The starting design is a nanobody that rests against a thioredoxin-like fold domain-containing protein from Caldivirga, holding it mainly through CDR2 and CDR3.

Target sequence: MEVIVITASWDVHLGFIKYHCRRLLRKGIPCEVTMINNNDAKELLIKYGVKNGIIRIPTVLVLSKNGVNVIDVYQLRSL

Starting nanobody: EVQLVESGGGLVQPGGSLRLSCAASGRTSSIFVMAWFRQAPGQEREFVAGILVRDGFTLYADSVRGRFTNSRDNSKNTLYLQMNSLRAEDTAVYYCAAFKRPGGDIRLHASSFDYWGQGTLVTVSS

Co-folded model of the target and the binder:
Amino acid sequence: MEVIVITASWDVHLGFIKYHCRRLLRKGIPCEVTMINNNDAKELLIKYGVKNGIIRIPTVLVLSKNGVNVIDVYQLRSL
Amino acid sequence: EVQLVESGGGLVQPGGSLRLSCAASGRTSSIFVMAWFRQAPGQEREFVAGILVRDGFTLYADSVRGRFTNSRDNSKNTLYLQMNSLRAEDTAVYYCAAFKRPGGDIRLHASSFDYWGQGTLVTVSS
Repeated sequence: MEVIVITASWDVHLGFIKYHCRRLLRKGIPCEVTMINNNDAKELLIKYGVKNGIIRIPTVLVLSKNGVNVIDVYQLRSL
Repeated sequence: EVQLVESGGGLVQPGGSLRLSCAASGRTSSIFVMAWFRQAPGQEREFVAGILVRDGFTLYADSVRGRFTNSRDNSKNTLYLQMNSLRAEDTAVYYCAAFKRPGGDIRLHASSFDYWGQGTLVTVSS
């Protein structure tokens, strides 16, 4: 299992994201925080974080052998 | 506080190109999103293209993807829309719009935008 968080410098959740991403890393779960101005992050955001005219910031992806799941940012706490 | 002025509209044949400009002035430093909308007669304003100004992230309506390109000149506070391969259904008044207050999610619906230009008419006709 691997976690990718796509966010922006103005995201009010940054403190929460950074805290829980560090916690996951201590548990041996890869967790990356990336900004939407990164080219790879832009592609993931378009694919998974844009729906019905809404750009979701942050977009939180859980990657496994079974695919990519999008979760709510507060669900980072439960992983 | 923010004024938006569109220019570059006109009459063009199908398959032709136009470039629209939107000059922003006033208290522009806090603009987070700029976008183009269009409105055909009897229709609601529809999203065409947008840019998250501070991040450079661009998004397009499916109907224009691959034909229109959004870009920005930061030194002039100007948003451009390059429109290629124009079709009759692209005929509309094109509006520039801006939005200052991101709270997380960015909603690309006309009701979310605080500032609007006067519009510029694009007519695609053979």

Residues are numbered sequentially along each chain, not by an antibody scheme. The structures and outcomes described here all come from computation, and none has been measured.

The binder's CDR3 runs alongside a target loop, where I106 and L108 form backbone hydrogen bonds with target I55 and G53. In CDR2, binder F57 lies against target K42, L45 and I46, which are helical, and against I55, while binder L59 covers target V50 and I55. The target's W10 is met by binder F32, D55, P102 and I106. Each step mutates the working design, the best one so far, and is compared with it.

## Step 1: R54Q

Binder R54, in CDR2, only grazes target W10. With glutamine in its place, predicted binding is essentially unchanged. Q54 touches W10 just as lightly, which suggests that the arginine's charge contributes little here. The working design keeps R54.

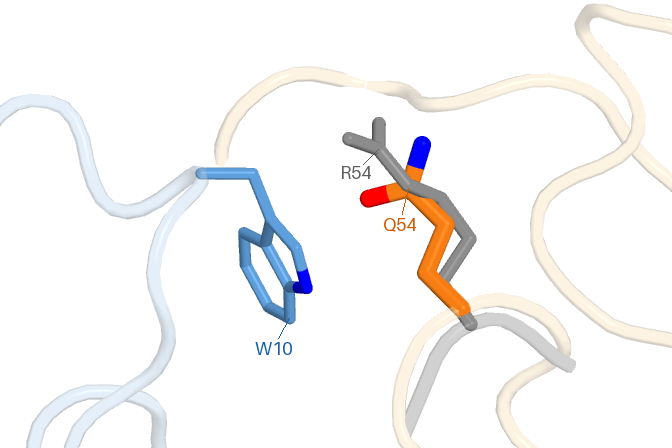
R54Q beside target W10, with the old side chain gray, the new one orange and target residues blue. Here and below, any dashes link polar atoms that lie close in one sampled model; the discussion ignores those that don't recur across predictions.

## Step 2: R107L

R107, in the binder's CDR3, leans on target I54. Replacing it with leucine leaves computed binding about level. Leucine makes the same contact, probably because the hydrocarbon stem of arginine already offers a similar nonpolar surface. The mutation is not kept.

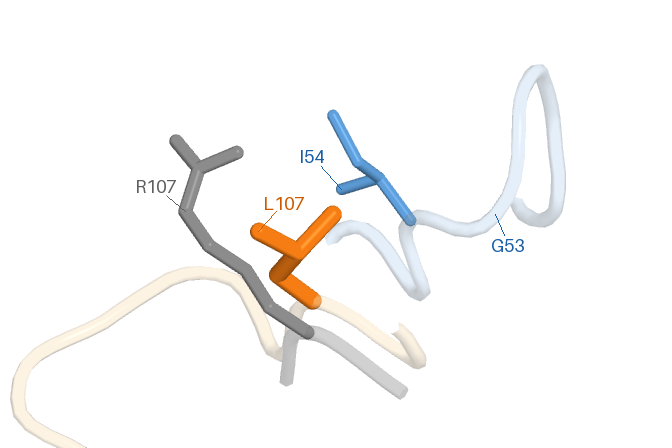
R107L with target G53 and I54.

## Step 3: R107W

The same binder arginine, resting on target I54, now becomes tryptophan. The modelled interface holds steady. The large ring meets I54 and finds no further partner, so the position appears to tolerate varied side chains without rewarding bulk. R107 stays.

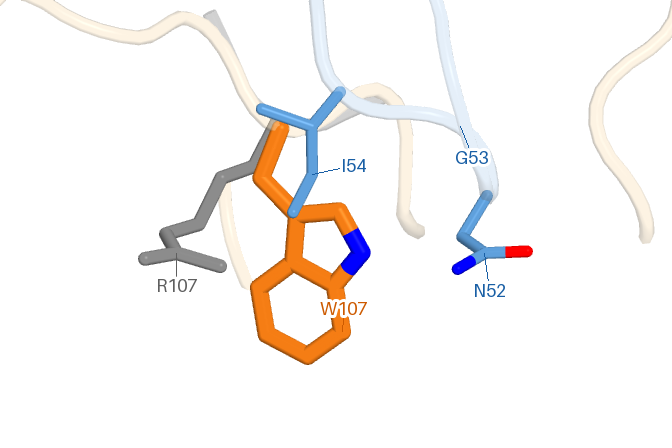
R107W near target N52, G53 and I54.

## Step 4: I106L

Binder I106 touches target W10 and I55 and pairs its backbone with that of I55. Changing it to leucine makes predicted binding weaker. L106 retains W10 and the backbone bond but loses the side-chain contact with I55, and binder D105 loses its hydrogen bond to the backbone of target I57. Leucine branches one carbon farther out than isoleucine, a shape that may shift this stretch of CDR3. I106 remains.

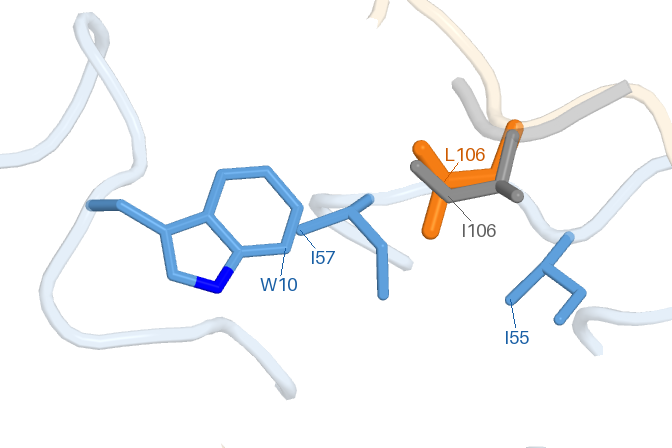
I106L among target W10, I55 and I57.

## Step 5: I106F

Phenylalanine is next to replace binder I106 against target W10 and I55. Computed binding goes down. The complex has no reliable predicted arrangement, so there are no new contacts to read, but a rigid ring may be too large for a position so close to the target's backbone. The mutation is dropped.

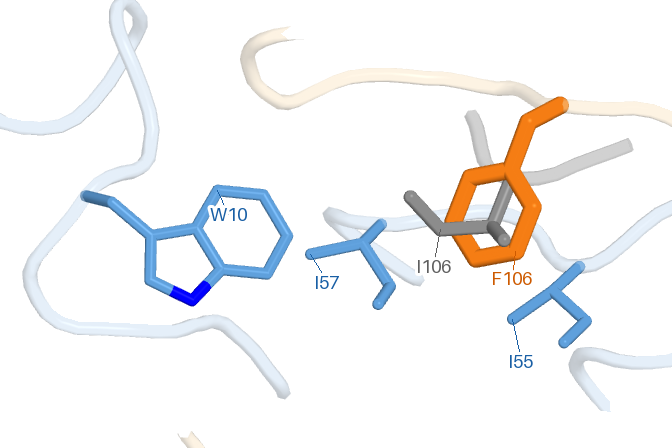
I106F with target W10, I55 and I57.

## Step 6: D105E

Binder D105 contacts target I54 and R56 and hydrogen-bonds to the backbone of I57. Lengthening it to glutamate makes no clear difference to predicted binding. E105 keeps only the I54 contact, and the contacts do not explain why losing the others costs so little. The working design retains D105.

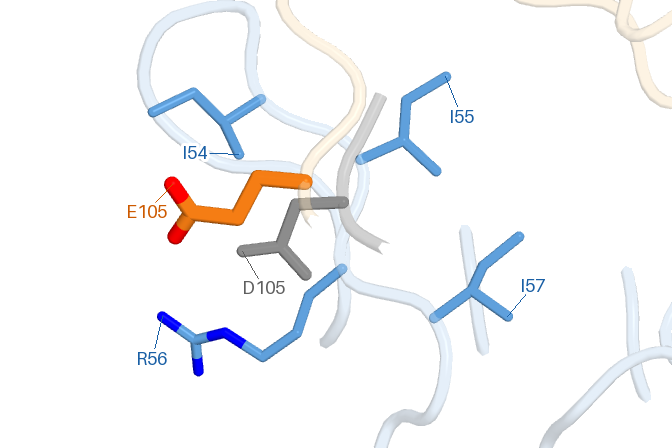
D105E alongside target I54, I55, R56 and I57.

## Step 7: L52Y

L52, in the binder's CDR2, brushes target W10, I36 and I55. With tyrosine there, the modelled interface deteriorates sharply, and the binder can no longer be placed with confidence. Light contact need not mean spare room: a ring and its hydroxyl may fit poorly among these nonpolar residues. Leucine stays.

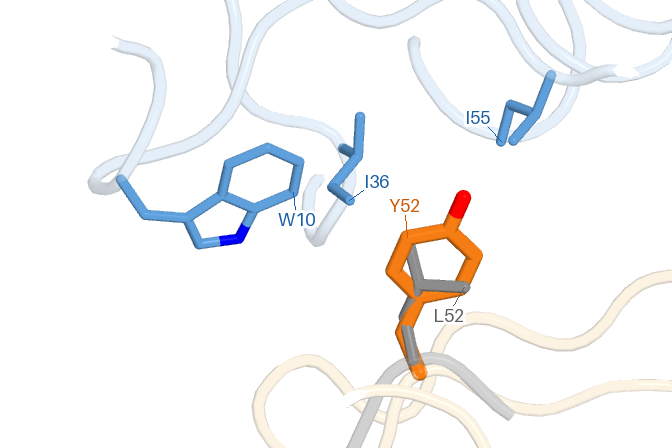
L52Y facing target W10, I36 and I55.

## Step 8: F57L+I106T

Two binder residues change together: F57, which covers target K42, L45, I46 and I55, and I106, which meets W10 and I55. Predicted binding is weaker, and the model gives no dependable position for the binder. Leucine offers less surface than phenylalanine, and threonine brings a hydroxyl into nonpolar surroundings. Either could be responsible, and neither is kept.

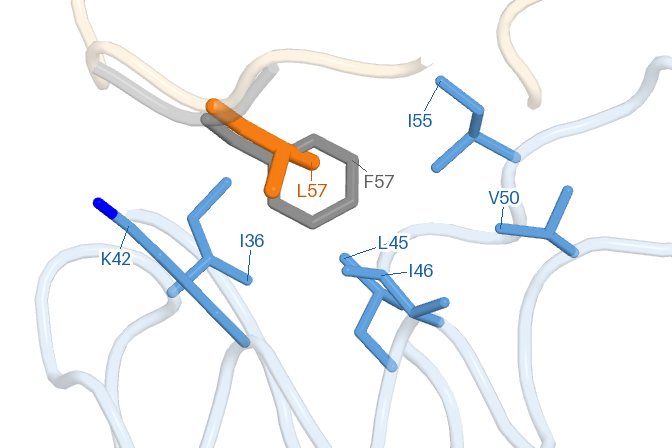
The F57L mutation with target I36, K42, L45, I46, V50 and I55.

## Step 9: D55L

Binder D55, in CDR2, hydrogen-bonds to target W10 and touches I36. Computed binding falls when it becomes leucine, and the placement of the binder is uncertain. Leucine's side chain cannot accept a hydrogen bond from the tryptophan's ring NH, which is a plausible cause. The mutation is set aside.

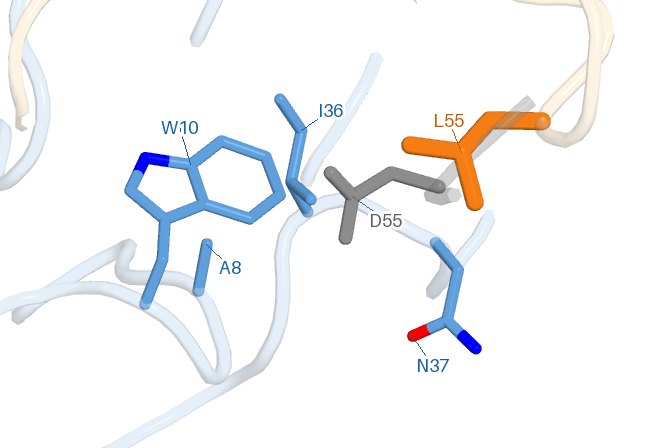
D55L near target A8, W10, I36 and N37.

## Step 10: D55E

Binder D55, with its bond to target W10 and contact with I36, now becomes glutamate. Predicted binding is much stronger. E55 preserves both interactions and adds a hydrogen bond from its backbone to target K42. Elsewhere, the backbone of binder R54 bonds to target N37, binder F57 reaches I36, and binder G103 pairs with the backbone of target V12.

The extra methylene probably lets the carboxylate hold W10 while the surrounding loops settle into a better fit. D55E enters the working design.

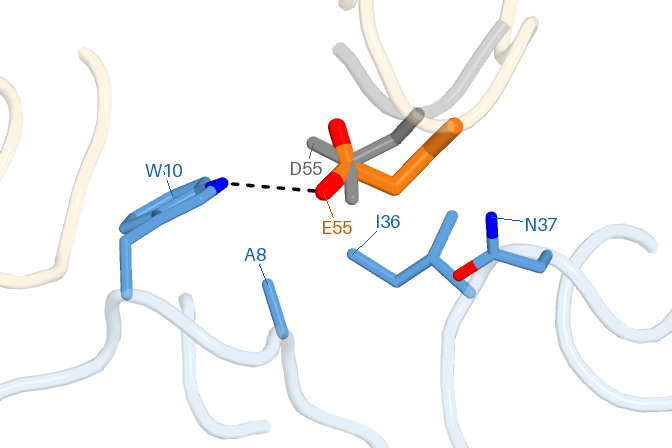
D55E with target A8, W10, I36 and N37.

## Step 11: I106V

In the updated design, binder I106 touches target W10, I55 and I57 and keeps its backbone bond to I55. Shortening it to valine improves the modelled interface. V106 holds both the bond and the side-chain contact with I55 but gives up W10 and I57. Binder L52 now sits firmly against target I55, while binder L108 loses some contact with G53.

Valine shares isoleucine's branch at the beta carbon, which suits an extended backbone, and its smaller size may ease crowding. That would also fit the results with leucine and phenylalanine. I106V is carried forward.

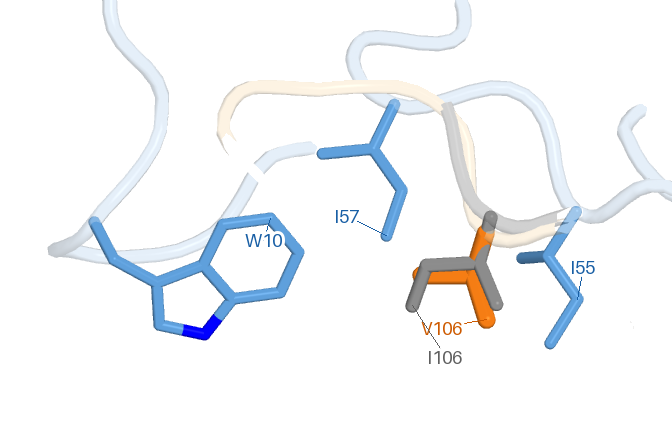
I106V among target W10, I55 and I57.

## Step 12: R54E+H109F

Binder R54 bonds to target N37 through its backbone, and H109, in CDR3, has no persistent contact with the target. When they become glutamate and phenylalanine, computed binding stays about the same. F109 lies against target G53 and I54, but E54 only skims N37 and the bond is gone. A gain may be cancelling a loss, or both effects may be small. The pair is not adopted.

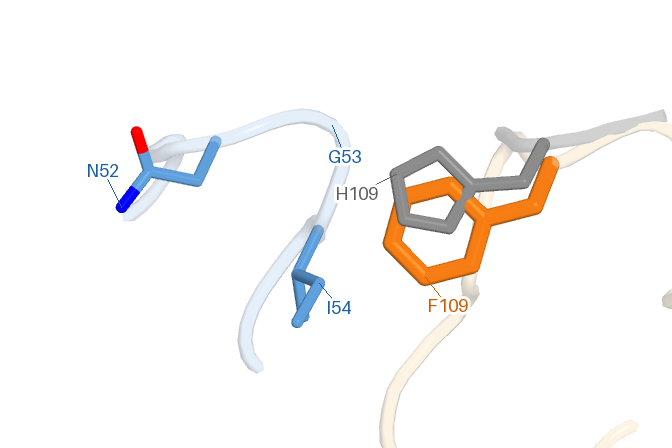
The H109F mutation beside target N52, G53 and I54.

## Step 13: F32Y+L52G

Binder F32, in CDR1, rests against target W10, and binder L52 against I55. With tyrosine and glycine in their places, predicted binding is far weaker and no trustworthy complex emerges. Glycine removes a nonpolar side chain and may loosen CDR2, while tyrosine adds a hydroxyl near W10. Their effects cannot be separated, and both are discarded.

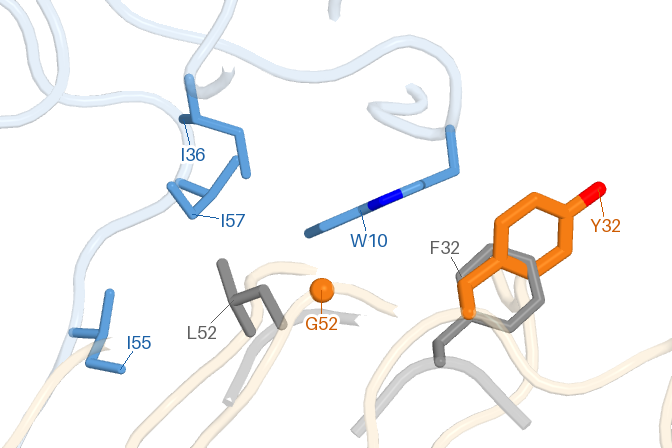
F32Y+L52G with target W10, I36, I55 and I57.

## Step 14: E55I

Binder E55 hydrogen-bonds to target W10, touches I36 and bonds to K42 through its backbone. Substituting isoleucine sends computed binding steeply down. The new side chain touches W10, I36 and N37, and the K42 bond survives, but the position's hydrogen bond to W10 is lost.

Other contacts rearrange: binder L52 moves from target I55 to W10, G104 gains a backbone bond to W10, and H109 meets target I54, while binder R54 and F57 let go of N37 and V50. As with leucine, nonpolar contact seems a poor substitute for the carboxylate. E55 stays.

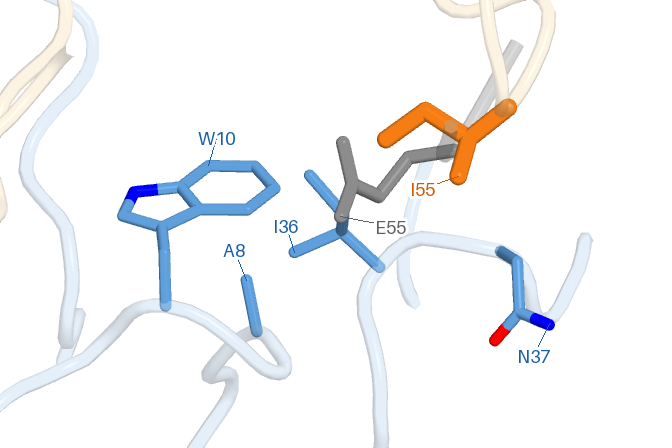
E55I near target A8, W10, I36 and N37.

## Step 15: K100G+H109F

Neither K100 nor H109, both in the binder's CDR3, keeps up a contact with the target. Changing them to glycine and phenylalanine makes predicted binding stronger. F109 again covers target G53 and I54, and binder E55 now lies against W10 as well as bonding to it. G100 has no steady contact.

The ring may extend the nonpolar interface, and glycine may help the loop adjust. Neither mutation is tested alone, so the gain belongs to the pair, and both join the working design.

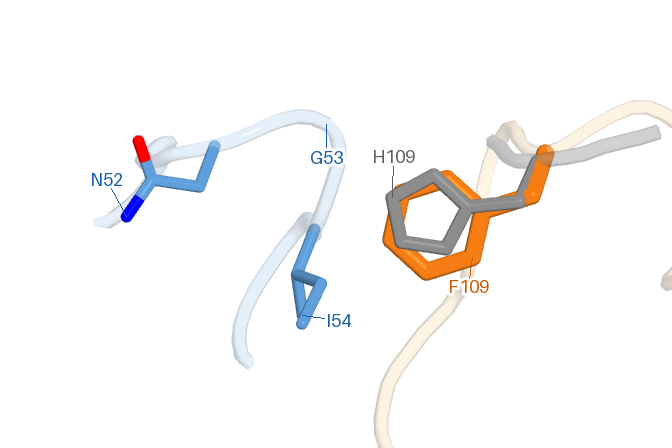
The H109F mutation with target N52, G53 and I54.

## Step 16: E55D

Binder E55, in contact with target W10, I36 and K42, reverts to aspartate. The modelled interface deteriorates. D55 still bonds to W10 and touches I36, but the close packing with W10 and the backbone bond to K42 disappear. Binder R54 also loses N37, and binder F57 loses I36. Since the charge is the same, reach is the likely difference. Glutamate is retained.

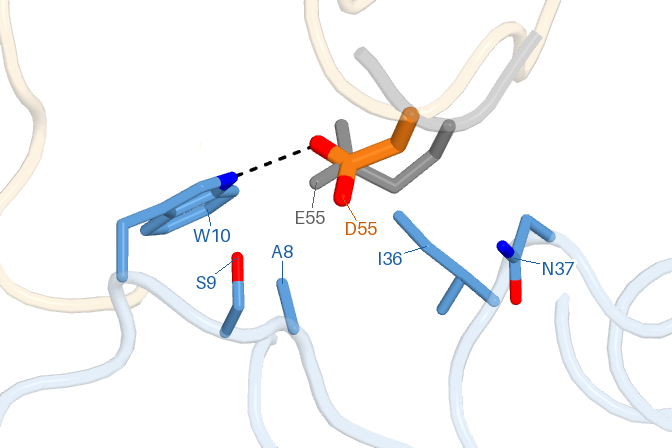
E55D beside target A8, S9, W10, I36 and N37.

## Step 17: L52F+F57L

This pair exchanges side chains within the binder's CDR2, where L52 touches target I55 and F57 spans I36, K42, L45, I46, V50 and I55. Computed binding goes down. F52 reaches W10, I36 and I55, but L57 keeps only K42 and I46. Binder R54 loses its bond to N37, and E55 its packing with W10. Crowding at binder position 52, reduced coverage at 57, or both could account for the result. Neither mutation is kept.

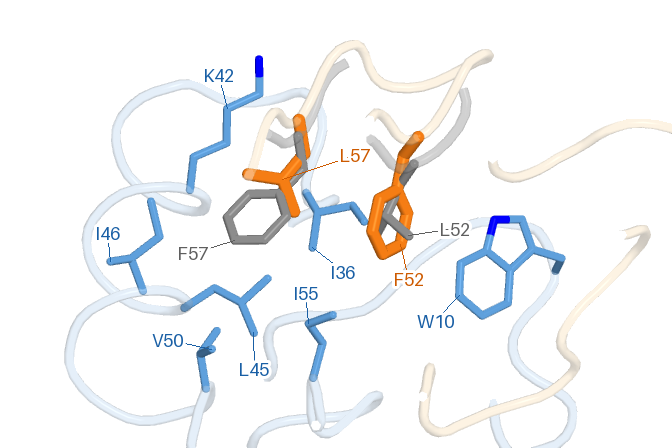
L52F+F57L with target W10, I36, K42, L45, I46, V50 and I55.

## The resulting design

The best design overall is that of step 15, carrying D55E+K100G+I106V+H109F. Its predicted binding is much stronger than that of the starting nanobody, and its interface is modelled with confidence.

Final nanobody: EVQLVESGGGLVQPGGSLRLSCAASGRTSSIFVMAWFRQAPGQEREFVAGILVREGFTLYADSVRGRFTNSRDNSKNTLYLQMNSLRAEDTAVYYCAAFGRPGGDVRLFASSFDYWGQGTLVTVSS

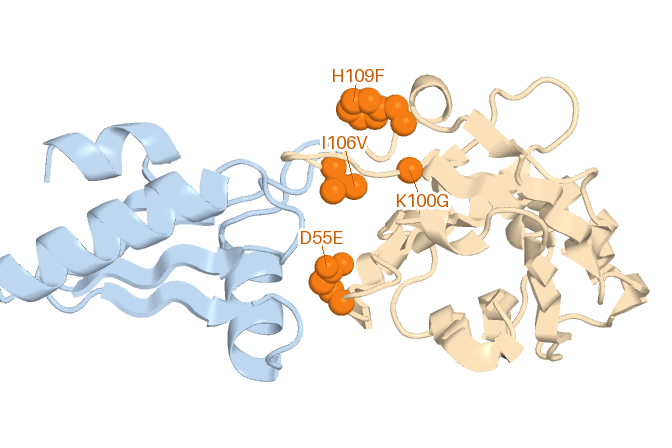
The whole final complex, with the target pale blue, the binder pale orange and side chains that differ from the start as orange spheres.

## What this target wants

At target W10, the predictions favor a hydrogen-bond acceptor with enough reach. Glutamate at binder position 55 does better than aspartate, and leucine and isoleucine both do poorly. Binder F32, R101 and P102 supply further contact with the tryptophan.

Along the target loop from G53 to I57, they favor backbone pairing with binder D105, V106 and L108. Position 106 does best with a small, nonpolar, beta-branched side chain, so leucine and phenylalanine are to be avoided there. F109 covers target G53 and I54, though its predicted benefit appears only together with G100.

Over the largely nonpolar patch of target I36, L45, I46, V50 and I55, the predictions favor keeping binder F57, with L52 and L59 nearby. Every variant with a ring or glycine at 52, or leucine at 57, fares worse, although only L52Y is tested alone. Binder positions 54 and 107 accept the single substitutions tried without a computed gain, so fit at 55 and 106 deserves attention first.